# Side-chain replacements in a nanobody designed against an Acinetobacter HxlR-type protein

The target was an HTH hxlR-type domain-containing protein from Acinetobacter.

Target sequence: MSKNYQKLEDVIGCKWSVSVLLAVATGINRPGMLEKHIDGISTKVLSERLRKLTVYGLLDKHSFAEIPPRTEYTLTLLGKKLISIIQQIHELDANSTDIH

Starting nanobody, numbered sequentially along the chain: QVQLQESGGGLEQPGGSLRLSCATSGVNLKDYTVGWYRQAPGKQRELVATFYVLESINYADFVEGRFTISRDNAKNTVYLQMNGLRPEDTAVYYCHALDLLKPFGDRERYWGQGTQVTVSS

The two are predicted to dock like this:
């Protein structure tokens, strides 16, 4: 089992990681805005997930040395490919299929 | 708060064309996966076309290049251009939206009330 496969499996099985990826995919790229728009996420969970997704190579972190400092996140190519897979999973759910 | 209303269905001949529209309100379309499903009497609802985030598009195999999904974010409207209609395309067509900003287990799907498409010779 490749290390990349294990990382992807970990992300898909974590609702907050999926929610953060999807929010970034919609164009929300700053931590404060992500916290505001992802319903129910805490600052601690968001920070931890952003770090993990960056370490996994699914997000790129961009730091801007301005006052106050600004941080933005964007999807990598791998992140975009994973989003495509996640959306197909959502389609399976939409068919009202009884999956146990 | 989110509302979807389909229009543009009707009666058409085989080989004809229809354009379905889904007017949305209470949404920013970029924050949603939007698409079209259909259901014929006695059959399960099935995907027709989905407009994913990042502008990726998925079509069901039976579409065979005959239908085109599009959206106009300024008008908050999703379209399905249906060409080369066949009798087997007869169904109620539903607009669908999935909110991408809610957590996975808490996310609600939104459905319109449907528009009837009937293809008969």
């Amino acid at each position: 089992m490749s290390k990349n496969y294990q990382k992807l499996e970990d992300v898909i099985g974590c609702k907050w990681s999926v929610s953060v990826l999807l929010a970034v995919a919609t164009g929300i790229n700053r931590p404060g805005m992500l916290e505001k728009h992802i319903d129910g996420i805490s600052t601690k969970v968001l920070s931890e997930r952003l770090r993990k997704l960056t370490v996994y190579g699914l997000l790129d972190k961009h730091s801007f040395a301005e006052i106050p400092p600004r941080t933005e996140y964007t999807l990598t190519l791998l992140g975009k490919k994973l989003i495509s897979i996640i959306q197909q999973i959502h389609e399976l759910d939409a068919n009202s299929t009884d999956i146990h | 708060q989110v509302q979807l209303q389909e229009s543009g269905g009707g009666l058409e001949q085989p080989g004809g064309s229809l354009r379905l529209s889904c007017a949305t309100s209470g949404v920013n379309l970029k924050d949603y996966t939007v698409g079209w499903y259909r259901q014929a009497p006695g059959k399960q609802r099935e995907l027709v076309a989905t407009f994913y985030v990042l502008e990726s598009i998925n079509y069901a195999d039976f579409v065979e290049g005959r239908f085109t999904i599009s959206r106009d974010n300024a008008k908050n409207t999703v379209y399905l251009q249906m060409n080369g209609l066949r009798p087997e395309d007869t169904a109620v067509y539903y607009c669908h939206a999935l909110d991408l900003l809610k957590p996975f287990g808490d996310r609600e799907r939104y459905w319109g009330q449907g528009t009837q498409v009937t293809v008969s010779s």

All structures and binding effects described here were computed, and none was measured.

## 1. Thr50Tyr

When Thr50Tyr was introduced into the binder, predicted binding weakened greatly. Thr50, in CDR2, had hydrogen-bonded to target Glu91, whereas the variant could not be placed reliably on the target. The aromatic ring may have been too bulky for this site. The starting design remained the incumbent.

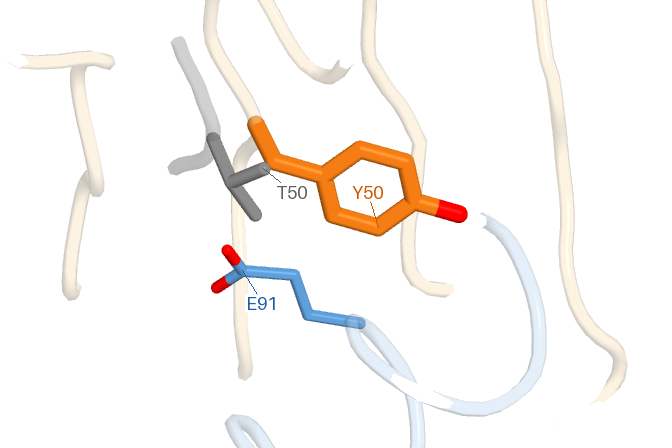
Thr50Tyr beside target Glu91, with the old side chain in gray, the new one in orange and target residues in blue. Dashes in these pictures mark polar contacts in a single prediction; some don't hold up in repeat predictions, and the text doesn't count them.

## 2. Lys30Ser

The binder was altered by Lys30Ser, and its predicted grip stayed much as it was. Both side chains at this CDR1 position only grazed target Thr26, so lysine's length and charge probably contributed little. The replacement was not retained.

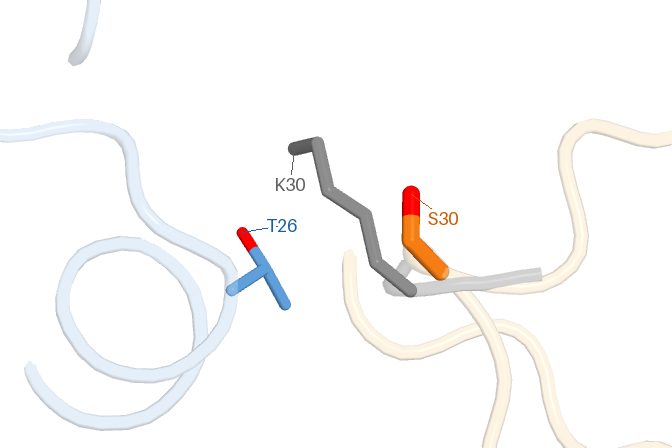
Lys30Ser near target Thr26.

## 3. Arg109His

Introduced into the binder, Arg109His improved the predicted affinity. This CDR3 arginine had formed a salt bridge with target Asp93 and a hydrogen bond to the His90 backbone. Histidine gave up both, but hydrogen-bonded to Asp93 and still lay against Asp93 and Ala94.

Elsewhere, binder Asp31 gained a hydrogen bond to target His37, while binder Tyr52 and Val53 lost theirs to target Glu91 and Gln87, respectively. A compact polar ring may have fitted better, though these mixed changes did not clearly explain the gain. The variant became the incumbent.

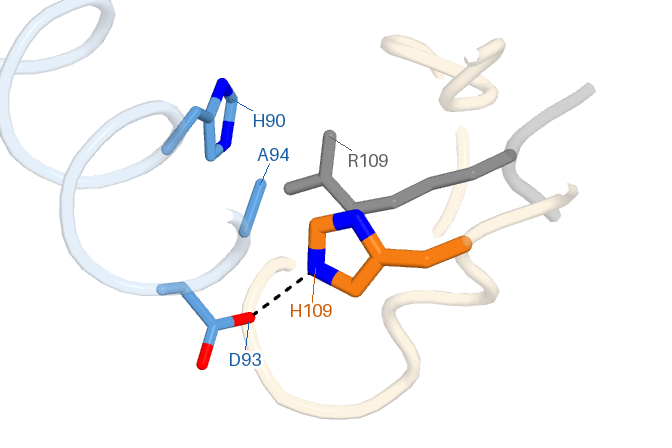
Arg109His with target His90, Asp93 and Ala94.

## 4. Tyr52Ser + Leu100Ser

With Tyr52Ser + Leu100Ser in the binder, predicted binding fell sharply. Tyr52 in CDR2 had rested on target Ile83 and Gln87 and hydrogen-bonded to His90 and the Gln87 backbone. Leu100 in CDR3 had covered target Leu22. No dependable complex emerged for the variant, perhaps because two small serines left too much surface uncovered. Their effects could not be separated, and both were dropped.

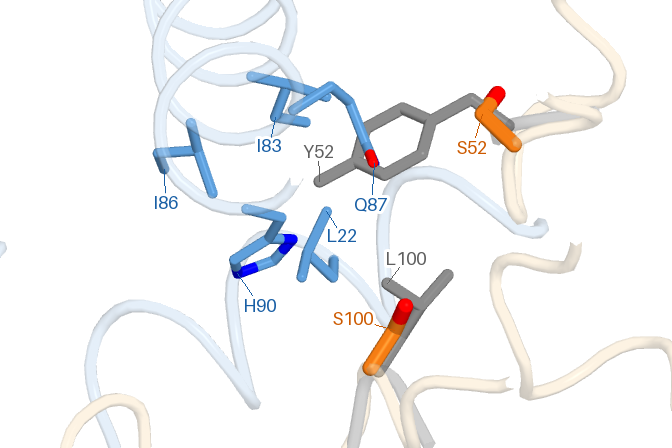
Tyr52Ser + Leu100Ser with target Leu22, Ile83, Ile86, Gln87 and His90.

## 5. Phe104Gly + Arg107Ile

Phe104Gly + Arg107Ile altered CDR3 and greatly loosened the binder's predicted grip. Phe104 had nestled against target Ile12, Val18, Ile89 and His90, whereas glycine offered only a backbone hydrogen bond to Ser19. Arg107's salt bridge to target Asp93 gave way to glancing isoleucine contacts. Losing either the hydrophobic anchor or the charge pair could have been costly, and the incumbent stood.

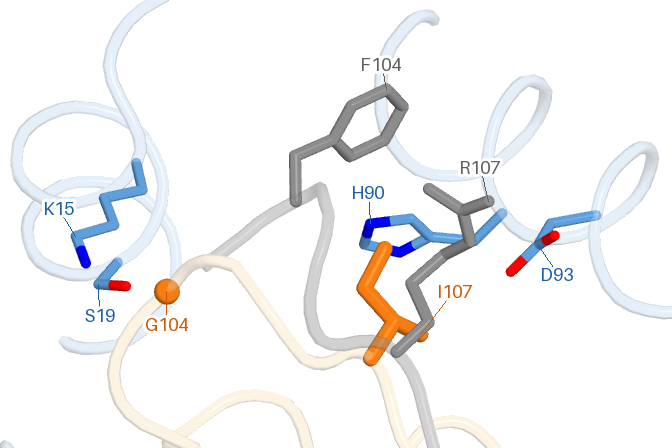
Phe104Gly + Arg107Ile with target Lys15, Ser19, His90 and Asp93, the old binder laid onto the new pose.

## 6. Pro103Leu + Arg107Tyr

Introduced together into CDR3, Pro103Leu + Arg107Tyr severely compromised the predicted affinity. Pro103 had sat against target Lys15 and Trp16, and Arg107 had paired with target Asp93. The variant's position on the target was uncertain. Removing proline may have relaxed the loop, and tyrosine could not supply arginine's charge, but neither cause was isolated. Both replacements were discarded.

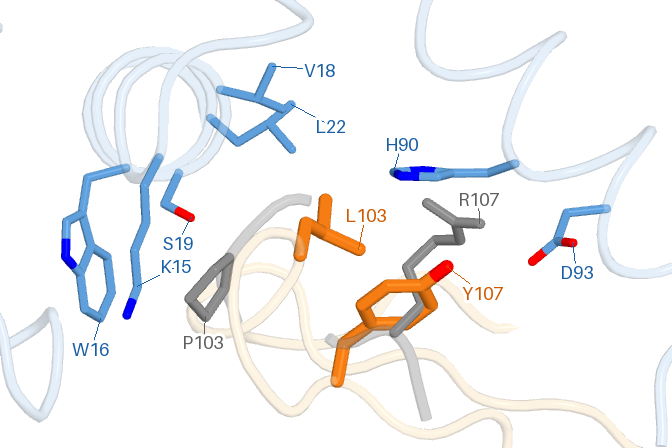
Pro103Leu + Arg107Tyr near target Lys15, Trp16 and Asp93, the variant laid onto the earlier design's pose.

## 7. Tyr52Arg

When Tyr52Arg was introduced, predicted binding improved. Arginine gave up tyrosine's contact with target Ile83 and its hydrogen bonds to His90 and the Gln87 backbone. It still lay along Gln87 and added a salt bridge to Glu91, which binder Thr50 now also touched. A long, positive side chain apparently suited this acidic site. The variant became the incumbent, carrying Arg52 and His109.

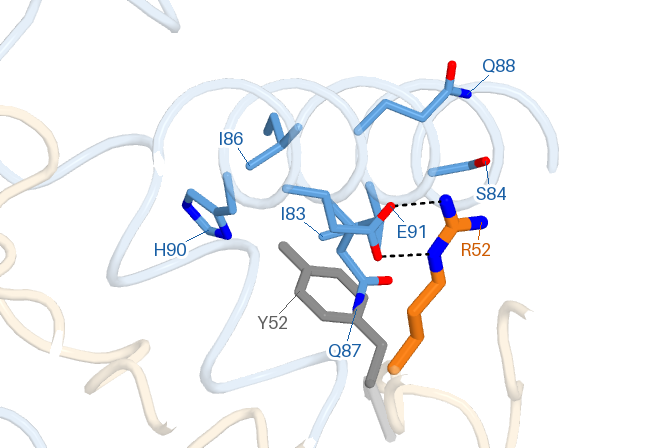
Tyr52Arg with target Ile83, Gln87, His90 and Glu91.

## 8. Leu98Tyr + Asp106Glu

The binder was altered in CDR3 by Leu98Tyr + Asp106Glu, leaving its predicted grip essentially unchanged. Tyr98 kept leucine's contact with target His90 and added a hydrogen bond to it. Asp106 had made no lasting contact, but the longer glutamate formed a salt bridge with target Lys15. Binder Leu47 lost contact with target Glu91. The new polar interactions may have barely repaid the cost of displacing water, and the pair was not kept.

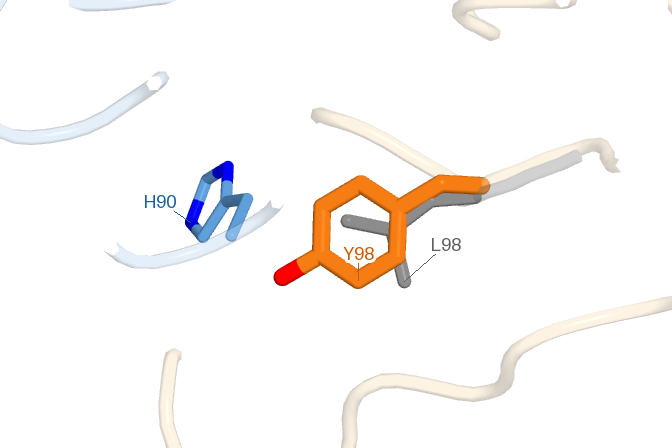
Leu98Tyr beside target His90.

## 9. Leu98Tyr

Introduced alone, Leu98Tyr conserved the predicted affinity. Tyrosine lay against target His90 as leucine had, this time without a hydrogen bond. Binder Val53 regained its backbone bond to target Gln87, while binder Leu47 again lost touch with Glu91. The ring appeared tolerated but unnecessary, and Leu98 stayed.

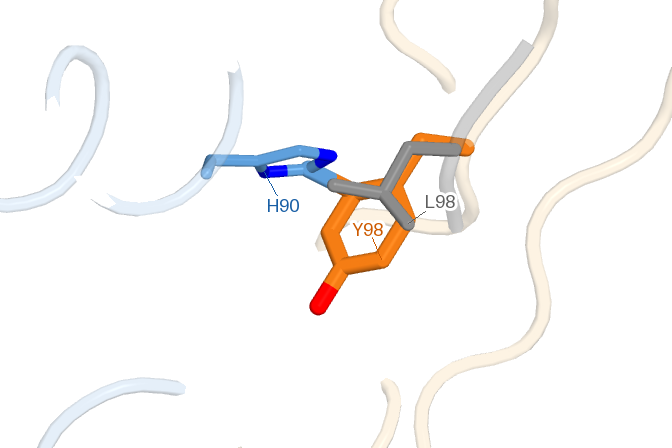
Leu98Tyr against target His90.

## 10. Asp31Leu + Asp106Glu

With Asp31Leu + Asp106Glu in place, predicted binding strengthened. In CDR1, aspartate's hydrogen bond to target His37 was exchanged for leucine packing on Thr26. Glu106 again paired with target Lys15, and binder Val53 recovered its backbone bond to target Gln87.

Glu106 had brought no evident gain in round 8, which suggested a role for removing the charge at position 31. However, neither replacement was tested alone. Both entered the incumbent.

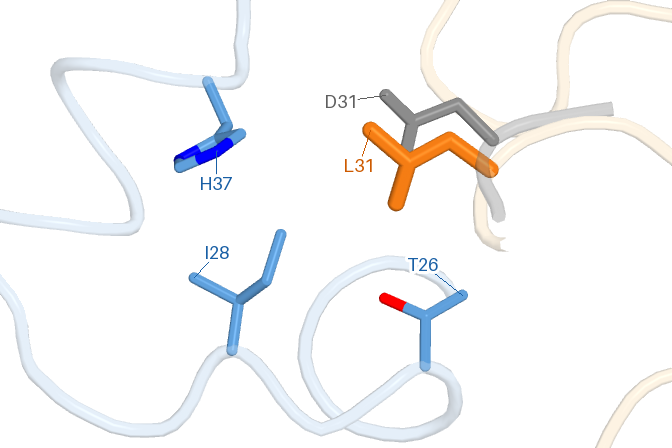
Asp31Leu with target Thr26, Ile28 and His37.

## 11. Leu31His

The incumbent was altered by Leu31His, and its predicted grip held about level. Leucine had touched target Thr26, whereas histidine leaned on Ile28 and His37. The site thus seemed to accept either of two largely uncharged side chains, with no single essential contact. Leu31 was kept.

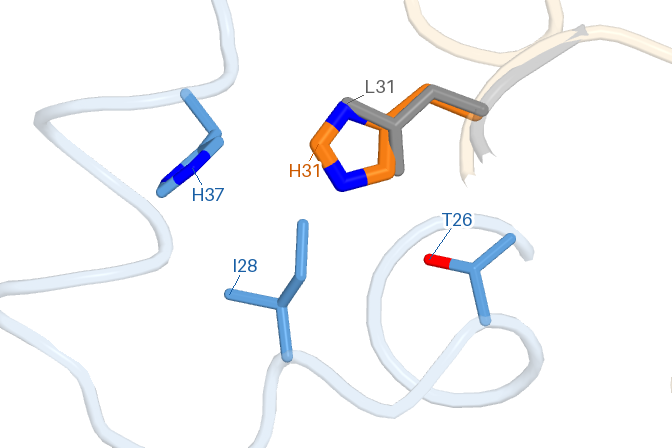
Leu31His with target Thr26, Ile28 and His37.

## 12. Arg52Ser + Leu54Ile

Introduced into CDR2, Arg52Ser + Leu54Ile reduced the predicted affinity steeply. Serine hydrogen-bonded to target Gln87 but could not replace the Glu91 salt bridge. Isoleucine touched target Ile83 in place of leucine's partners Ala25, Leu75 and Lys80, and binder Val53 lost its backbone bond to Gln87. Both the missing charge and isoleucine's branching near the backbone may have mattered. The incumbent was unchanged.

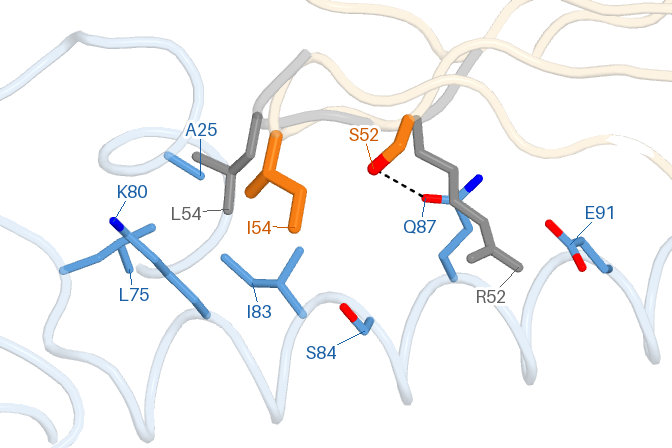
Arg52Ser + Leu54Ile with target Ala25, Leu75, Lys80, Ile83, Gln87 and Glu91.

## 13. Leu98Phe

When Leu98Phe was introduced, predicted binding stayed about the same. Phenylalanine took over leucine's contact with target His90, and binder Leu101 newly touched target Leu22. As with tyrosine, a ring seemed to offer nothing beyond leucine's coverage, so it was not adopted.

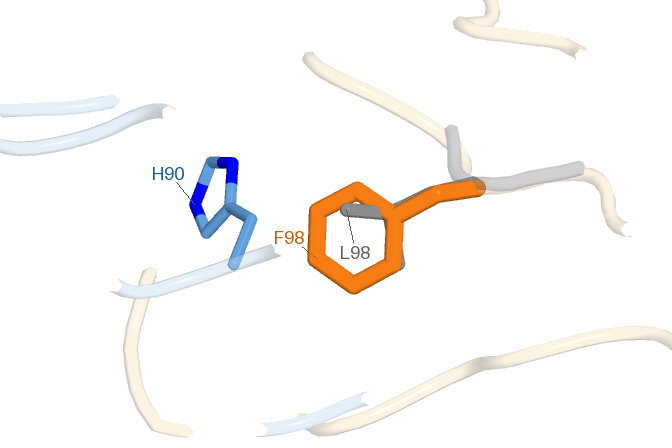
Leu98Phe beside target His90.

## 14. Arg52Tyr + Phe104Leu

The binder was altered by Arg52Tyr + Phe104Leu, which loosened its predicted grip considerably. Tyr52 recovered its earlier contacts with target Ile83, Gln87 and His90, at the expense of the Glu91 salt bridge. Leu104 still reached target Ile12 and Val18, but not Ile86 and Ile89, which phenylalanine had also covered.

Round 7 suggested that the return to tyrosine explained part of the loss, and poorer filling of the hydrophobic patch may have added to it. Neither replacement was retained.

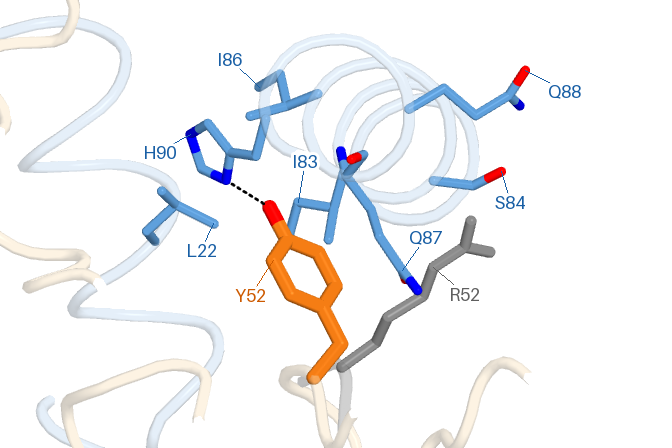
Arg52Tyr with target Ile83, Gln87 and His90.

## 15. Arg52Thr

Introduced into the binder, Arg52Thr compromised the predicted affinity. Threonine still touched target Gln87 but formed no salt bridge with Glu91. Binder Thr50 lost contact with that glutamate, and Val53 lost its backbone bond to Gln87. New contacts from framework Arg45 to target Thr97 and Ile99 evidently did not compensate. This single replacement supported the value of arginine's reach and charge, and Arg52 stayed.

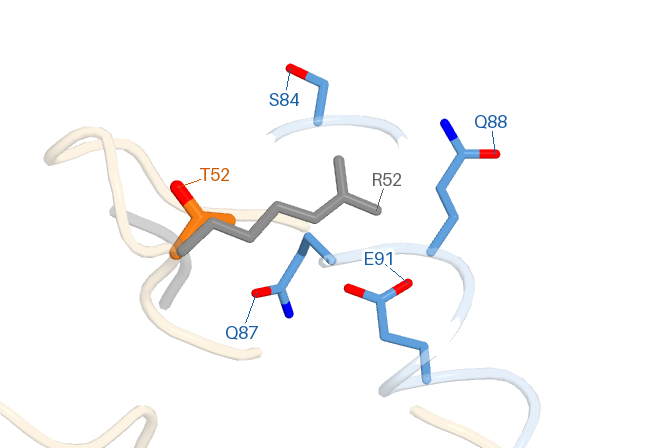
Arg52Thr with target Ser84, Gln87, Gln88 and Glu91.

## 16. Asn58Ser

With Asn58Ser introduced into CDR2, predicted binding hardly changed. Asparagine had hydrogen-bonded to target Glu91, which the shorter serine only brushed. Framework Arg45 and Tyr94 picked up contacts near the target's C-terminus. The lost bond was either dispensable while Arg52 engaged Glu91 or offset by those additions. The incumbent kept Asn58.

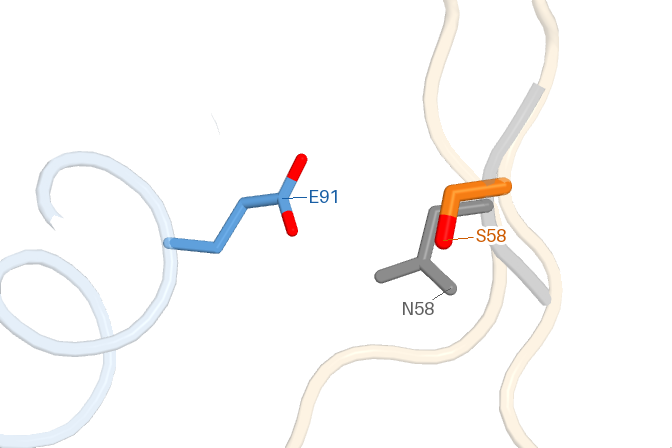
Asn58Ser near target Glu91.

## 17. Leu54Asp

The binder was altered by Leu54Asp, and its predicted grip was loosened. Leucine had packed against target Ala25, Leu75 and Lys80, whereas aspartate made no persistent contact, even with the lysine. Binder Val53 gained a contact with target Thr26, but a short, charged side chain apparently could not cover this largely nonpolar patch. The replacement was rejected.

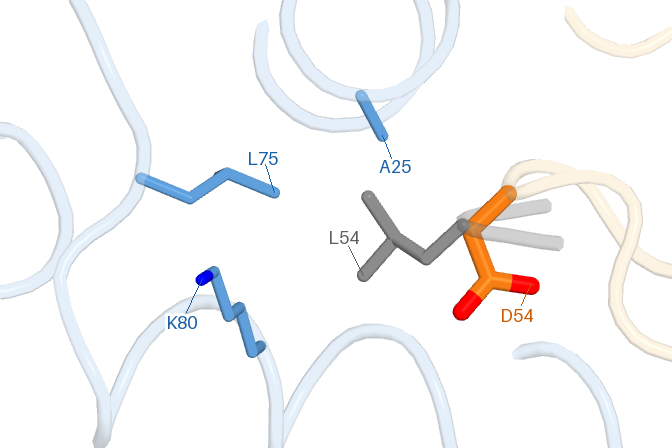
Leu54Asp with target Ala25, Leu75 and Lys80.

## Final design

The best design was the incumbent from round 10, carrying Asp31Leu + Tyr52Arg + Asp106Glu + Arg109His. Its modelled interface was confident, and it was predicted to bind far better than the starting nanobody.

Final sequence: QVQLQESGGGLEQPGGSLRLSCATSGVNLKLYTVGWYRQAPGKQRELVATFRVLESINYADFVEGRFTISRDNAKNTVYLQMNGLRPEDTAVYYCHALDLLKPFGEREHYWGQGTQVTVSS

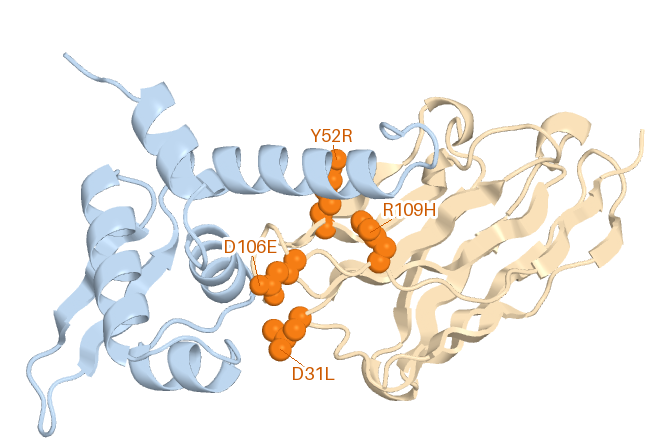
The final complex, with the target in pale blue, the binder in pale orange and side chains that differ from the start as orange spheres.

## What the predictions favored

In CDR2, the predictions favored a long, positive side chain at position 52, paired with target Glu91, and leucine at 54 against target Ala25, Leu75 and Lys80. In CDR3, they favored a compact polar histidine at 109 beside target Asp93.

Much of the remaining interface came from binder Leu100 on target Leu22, Pro103 on Lys15 and Trp16, Phe104 on the hydrophobic patch around Ile12 and Ile89, and Arg107 paired with Asp93. These appeared worth preserving, although each was replaced only in combination. Leucine or histidine at binder position 31, with Glu106 facing target Lys15, was also favored, but the credit could not be divided.

Binder positions 30 and 58 tolerated serine, and 98 accepted aromatic rings without benefit. The predictions argued against a bulky ring at 50, short side chains at 52, an acidic residue at 54, and combinations that shrank Phe104 or removed the charge of Arg107.